Minibinder variants against ribosomal protein uS8

The target is small ribosomal subunit protein uS8 from Erythrobacter litoralis.

Target sequence: MAMTDPLGDMLTRIRNGQQAKKDSVLSPASKLRANVLEVLQREGYIRGYSEDASGKHAALRIELKYFEGEPAIKHVARVSKPGRRIYSGSKELPTVRNGLGITIVSTPKGVLSDNEARTQNVGGEVLAEVF

Starting binder sequence: GEAEDLRFAEEPAEFFVRNARERGDLELVREIRRDFRELLADWRRSGRRMRELPEFREFLRRYRRRQ

Backbone model:
Amino acid sequence: MAMTDPLGDMLTRIRNGQQAKKDSVLSPASKLRANVLEVLQREGYIRGYSEDASGKHAALRIELKYFEGEPAIKHVARVSKPGRRIYSGSKELPTVRNGLGITIVSTPKGVLSDNEARTQNVGGEVLAEVF
Amino acid sequence: GEAEDLRFAEEPAEFFVRNARERGDLELVREIRRDFRELLADWRRSGRRMRELPEFREFLRRYRRRQ
């Protein structure tokens, strides 16, 4: 099936993988998806990721993170979707869980967390929320 | 109950994050968020009340000093 929302597909695989207590999951590769994983890694939601060349198509192997058996990610959801894009300036970025979670934002300066976007005074497309 | 214990921990964590964010201290915001997630995991595994957890007292002590 052609992917209508490739980023959403990756986030779903992460969510399902953590619910199943897997060590890792695979997602088809793209620059956007890798950039989102960079944010998740530096914010401490995943252990890391790597390119996986074992199949016919480039994939990302995502190393899932747990704290003594509990998923590091309690919630992850798409915000902007192909059928309805959501944009925000740096000062209007949504607050996730009263500041304890993050948004992931695609900006002219890269794919950033909400705090990184605020610090760099840039806005963009609000891709996802995580906590 | 569980909801009350969760709220008990969230209020100080939200305060610490807000203060760090207002100062532009991106690394401190990141640290508080990470430590809070670990605290919640410890709490859920323990089955204990949040106020009884040494990890909660350490969380408060650590971030009160950095206000």
């Amino acid at each position: 099936m052609a992917m209508t929302d490739p980023l959403g597909d990756m986030l779903t695989r992460i969510r399902n993988g953590q619910q199943a207590k897997k060590d890792s999951v695979l997602s088809p590769a793209s620059k956007l998806r890798a950039n989102v994983l960079e944010v998740l890694q530096r914010e401490g939601y995943i252990r890391g990721y790597s390119e996986d060349a074992s199949g016919k198509h480039a994939a990302l192997r995502i190393e899932l993170k747990y704290f003594e058996g509990e998923p590091a990610i309690k919630h992850v959801a798409r915000v902007s979707k192909p059928g309805r894009r959501i944009y925000s300036g740096s000062k209007e970025l949504p607050t996730v869980r009263n500041g304890l979670g993050i948004t992931i934002v695609s900006t002219p300066k890269g794919v950033l967390s909400d705090n990184e976007a605020r610090t760099q005074n840039v806005g963009g497309e609000v891709l996802a929320e995580v906590f | 109950g569980e909801a009350e214990d969760l709220r008990f921990a969230e209020e100080p964590a939200e305060f610490f994050v807000r203060n760090a964010r207002e100062r532009g201290d991106l690394e401190l915001v990141r640290e508080i968020r990470r430590d809070f997630r670990e605290l919640l995991a410890d709490w859920r595994r323990s089955g204990r009340r949040m106020r009884e957890l040494p990890e909660f007292r350490e969380f408060l002590r650590r971030y009160r000093r950095r206000q």

All structures and binding effects here are computed predictions that only experiments could confirm.

1. Problem: In the starting binder, D42 on helix 2 lies near the target's similarly charged E68. Does D42R improve predicted binding? Solution: Yes. R42 rests against E68 and forms a salt bridge, so the gain probably comes from replacing repulsion with attraction. This variant becomes the best design so far.

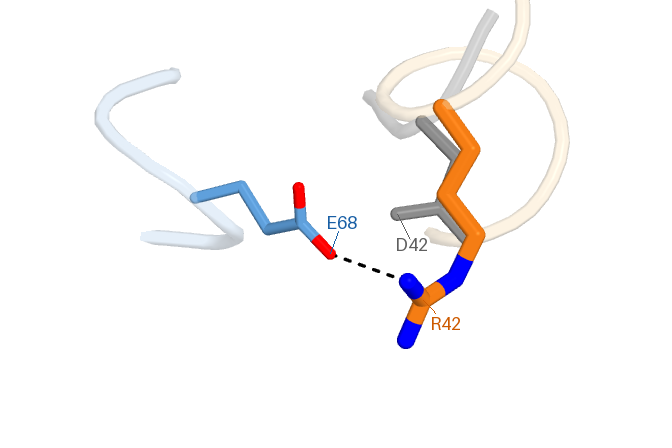
D42R beside target E68, with the old side chain gray, the new one orange and target residues blue. Throughout, dashed lines are the polar contacts of just the one model drawn; the discussion ignores those that don't recur across predictions.

2. Problem: On binder helix 1, E14 hydrogen-bonds to target N98 and touches L100, while R21 lies against target N115 and the positive R118. Characterise the effect of E14S/R21E on binding. Solution: Favourable: predicted binding improves greatly. S14 hydrogen-bonds to the N98 backbone, while E21 bonds to N115 and forms a salt bridge with R118. Binder R33 also gains bonds to target E43 and N115. Charge matching and the backbone bond may both help, but their shares cannot be separated. Both mutations are carried forward with D42R.

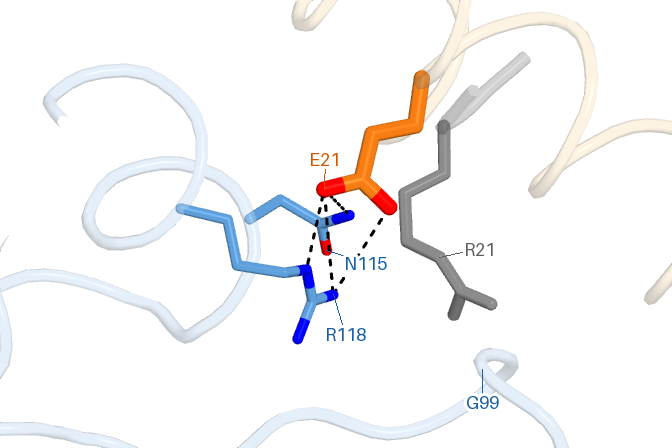
R21E with target G99, N115 and R118.

3. Problem: On binder helix 2, L26 contacts target N115, E116 and T119, and A41 contacts target F67 and E70. Is binding preserved in the L26R/A41L variant? Solution: No, it is predicted to fall sharply below the best design so far. No reliable bound arrangement emerges. Lost packing at 26 or crowding at 41 could be responsible, and neither mutation is kept.

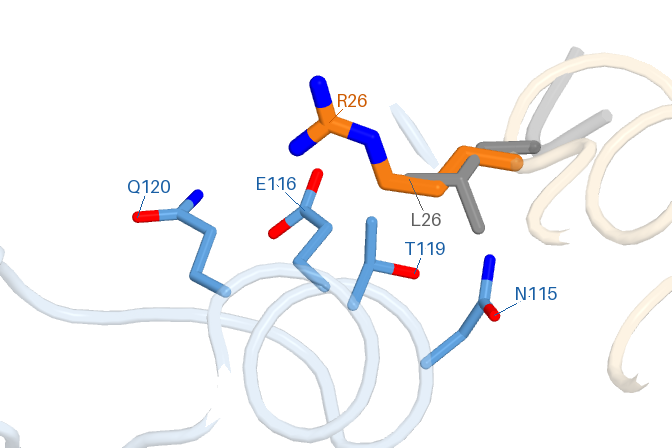
L26R with target N115, E116, T119 and Q120.

4. Problem: On binder helix 2, R30 forms salt bridges with target E43 and E116 beside the target's own R42, while F36 leans on target L100. Does R30A/F36L improve binding? Solution: No, it makes predicted binding much worse, and the binder's placement becomes uncertain. Losing the charge pairs, the aromatic ring or both may explain this. The variant is dropped.

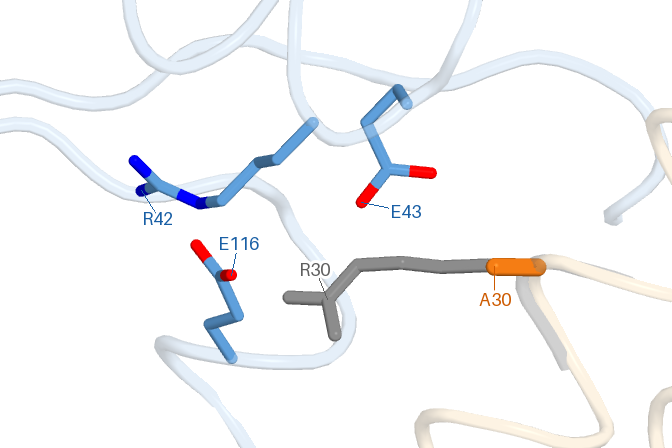
R30A overlaid on the earlier design's pose, with target R42, E43 and E116.

5. Problem: Binder R37 on helix 2 lies against target Y45 and hydrogen-bonds to it and to the E43 backbone. Binder R42 now touches target F67. Characterise the effect of R37A/R42H. Solution: Unfavourable: computed binding suffers badly, with no well-defined complex. Alanine may be too short to reach Y45, although R42H could also contribute. Both arginines stay.

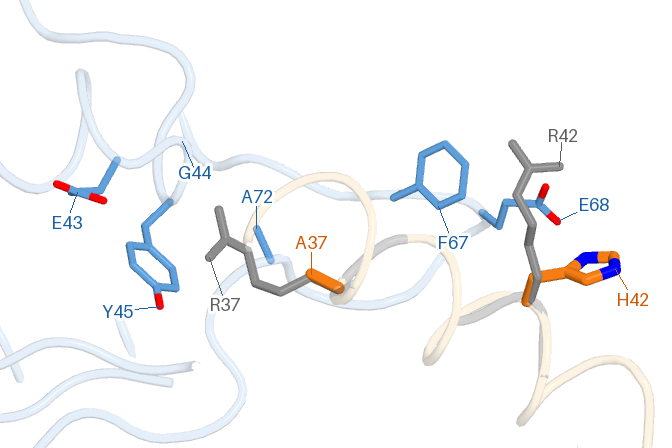
R37A/R42H overlaid on the earlier design's pose, near target E43, Y45, F67 and E68.

6. Problem: Binder V17 on helix 1 only grazes target G99 and L100. Is binding preserved in the V17I variant? Solution: No, it is greatly reduced in the prediction. I17 makes no consistent target contact, and binder A13, S14 and L26 lose their packing against target L100, N98 and T119, respectively. The extra methyl group may shift how the binder sits. V17 is retained.

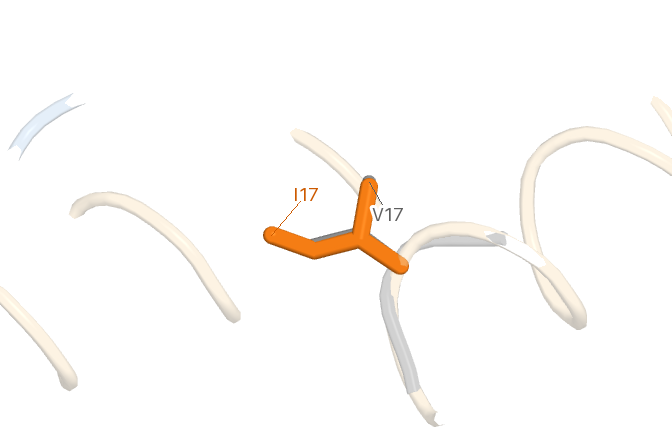
V17I, with the old binder overlaid on the new pose.

7. Problem: On binder helix 2, A41 touches target F67 and E70, and R42 also touches F67. Does A41S/R42L improve binding? Solution: No, the prediction is roughly neutral. S41 keeps the E70 contact and hydrogen-bonds to target K74, while L42 meets target E68. Both leave F67, and binder R45 trades its E68 salt bridge for contact with E70. Gains and losses seem to cancel, and the best design so far is unchanged.

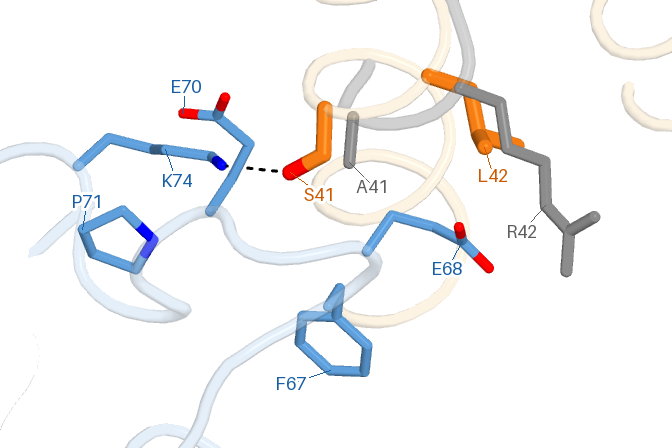
A41S/R42L with target F67, E68, E70 and K74.

8. Problem: Binder E10 on helix 1 forms a salt bridge with target R97 and touches L100. Characterise the effect of E10H. Solution: Unfavourable: predicted binding suffers heavily, and the binder finds no dependable position. Histidine is mostly uncharged and probably cannot replace glutamate as a partner for R97. E10 stays.

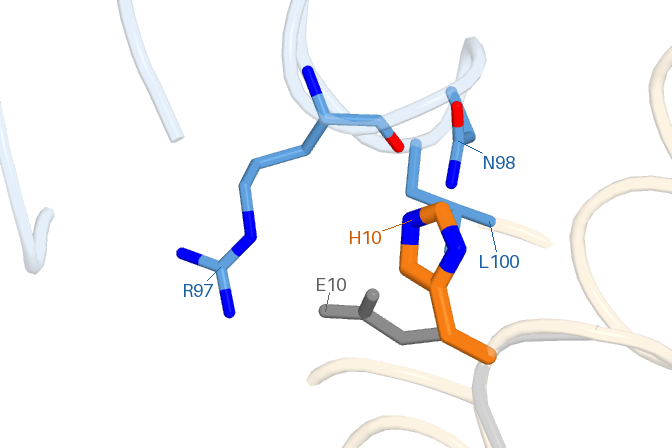
E10H overlaid on the earlier design's pose, with target R97, N98 and L100.

9. Problem: Binder S14 on helix 1 touches target N98 and hydrogen-bonds to its backbone. Is binding preserved in the S14Y variant? Solution: No, modelled binding is much weaker. Y14 still touches N98 but lacks the backbone bond, suggesting that this target loop suits a hydroxyl on a short side chain. S14 is retained.

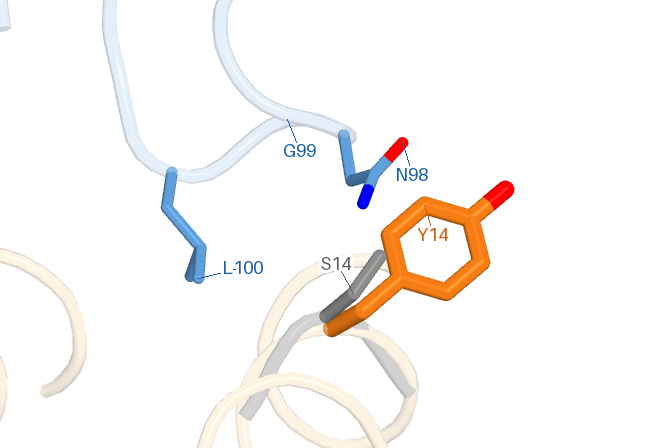
S14Y with target N98, G99 and L100.

10. Problem: Binder F36 on helix 2 rests on target L100. Does F36L alone improve binding? Solution: No, it makes predicted binding far worse, leaving the complex ill-defined. Leucine is also hydrophobic, so the ring's size or shape probably matters. This mutation could account for variant 4 by itself, which leaves the effect of R30A unknown. F36 stays.

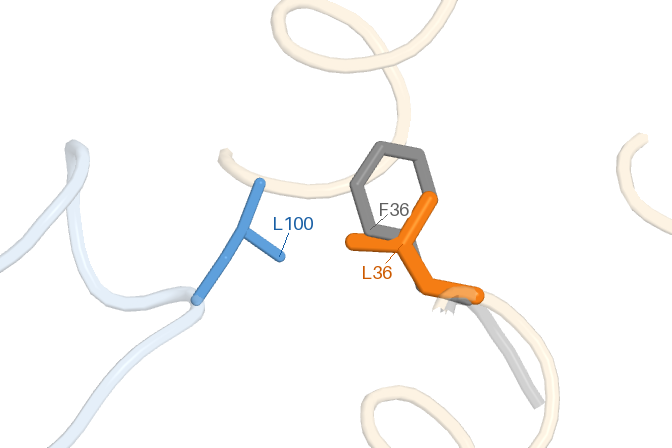
F36L overlaid on the earlier design's pose, with target L100.

11. Problem: Binder E10 on helix 1 pairs with target R97 and lies against L100. Characterise the effect of E10Y. Solution: Unfavourable: binding is expected to suffer greatly, and no trustworthy placement is found. As with histidine, a ring apparently cannot substitute for the negative charge facing R97. The mutation is discarded.

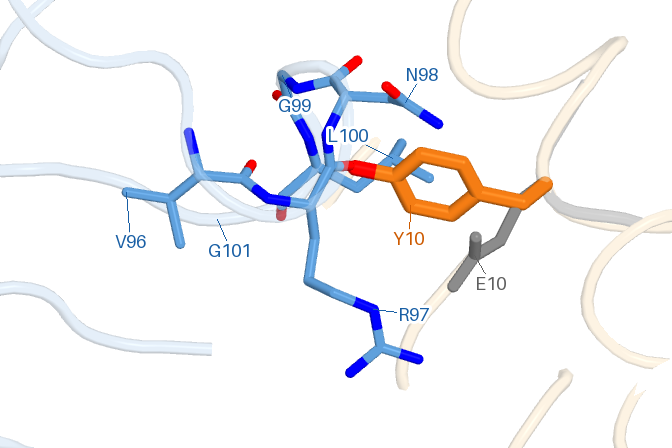
E10Y overlaid on the earlier design's pose, with target residues V96 through G101.

12. Problem: Binder A13 on helix 1 sits against target L100. Is binding preserved in the A13T variant? Solution: No, computed binding drops steeply, and the bound arrangement is uncertain. Threonine's branched, polar side chain may crowd L100 or destabilise the binder's helix. A13 is retained.

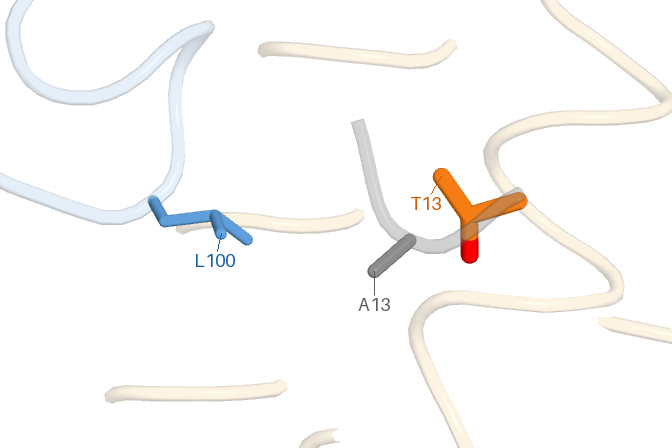
A13T with target L100.

13. Problem: Binder A13 on helix 1 touches target L100, and binder L26 on helix 2 touches target N115, E116 and T119. Does A13G/L26M improve binding? Solution: No, predicted binding is much worse, with no reliable complex to inspect. Glycine removes a contacting methyl group and may loosen the helix, but methionine could share the blame. Neither is kept.

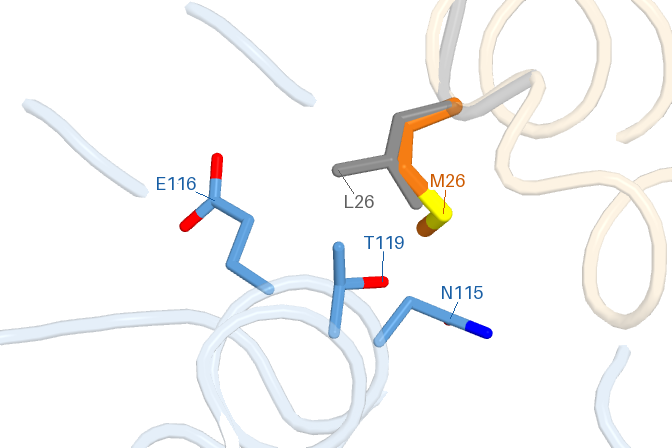
L26M overlaid on the earlier design's pose, with target N115, E116 and T119.

14. Problem: Binder S14 on helix 1 bonds to the target's N98 backbone, while L26 on helix 2 meets target N115, E116 and T119. Characterise the effect of S14R/L26I. Solution: Unfavourable: predicted binding suffers. R14 touches target N98 and L100 without the backbone bond, and I26 no longer reaches N115. Binder E21 and R33 lose their hydrogen bonds to N115, and R33 its salt bridge to target E43. These losses probably outweigh a new bond from binder R30 to the target's R42 backbone. The variant is dropped.

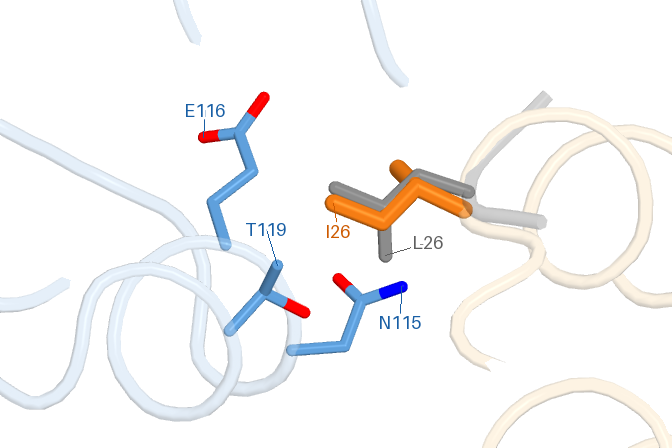
L26I with target N115, E116 and T119.

15. Problem: On binder helix 2, R37 hydrogen-bonds to target Y45 and the E43 backbone, and E38 touches target F67. Is binding preserved in the R37M/E38F variant? Solution: Preserved and improved, according to the prediction. M37 nestles against target Y45, F67 and A72, F38 meets target F67 and E68, and binder R34 gains contact with F67. Covering this partly aromatic patch with nonpolar side chains probably outweighs the lost hydrogen bonds and some lost packing elsewhere, though neither mutation is tested alone. Both join the best design so far.

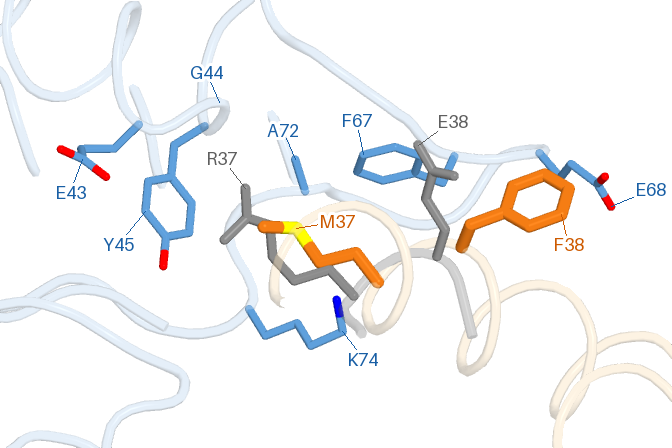
R37M/E38F with target E43, Y45, F67, E68 and A72.

16. Problem: On binder helix 1, S14 bonds to the target's N98 backbone, and E21 to target N115 and R118. Does S14I/E21Y improve binding? Solution: No, it makes modelled binding far worse. I14 touches target N98 and L100, and Y21 touches N115 and R118, but the hydrogen bonds and salt bridge at these positions vanish. Binder A13 also loses L100, and R33 its bond to N115. Packing apparently cannot replace these polar interactions, and neither mutation is kept.

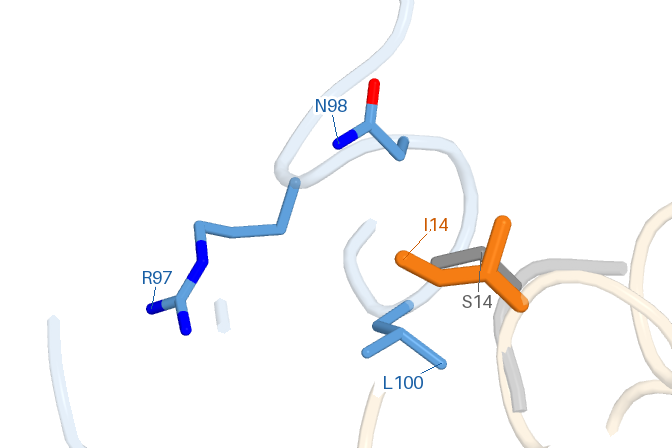
S14I with target R97, N98 and L100.

The best design overall is variant 15, which carries E14S/R21E/R37M/E38F/D42R and is predicted to bind far better than the start, with a confidently modelled interface.

Final sequence: GEAEDLRFAEEPASFFVRNAEERGDLELVREIRRDFMFLLARWRRSGRRMRELPEFREFLRRYRRRQ

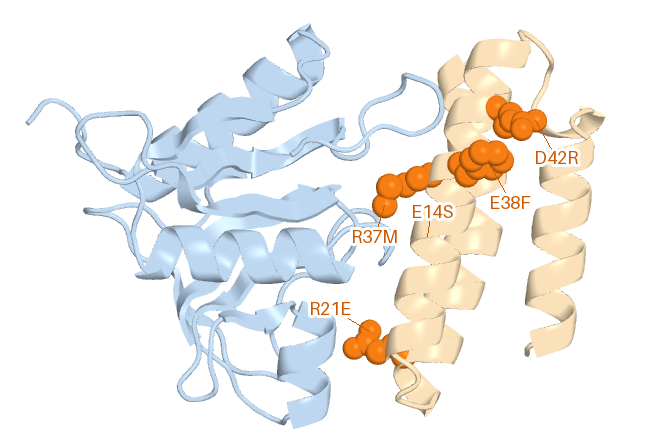
The final complex, with the target pale blue, the binder pale orange and side chains that differ from the start as orange spheres.

Against the target's R97 to L100 loop, the predictions favour a close fit from the binder: acidic E10, small A13, hydrogen-bonding S14, compact V17 and aromatic F36. Near the target's N115 to R118 stretch and E43, they favour keeping acidic E21, nonpolar L26 and basic R30 and R33, although none of these is varied alone. The target's Y45, F67 and A72 patch appears to suit large nonpolar side chains at binder positions 37 and 38, and target E68 suits arginine at 42, with leucine tolerated there alongside S41. The predictions argue against facing target E68 or R118 with like charges, enlarging binder positions 13, 14 or 17, removing the charge at 10, or shrinking F36.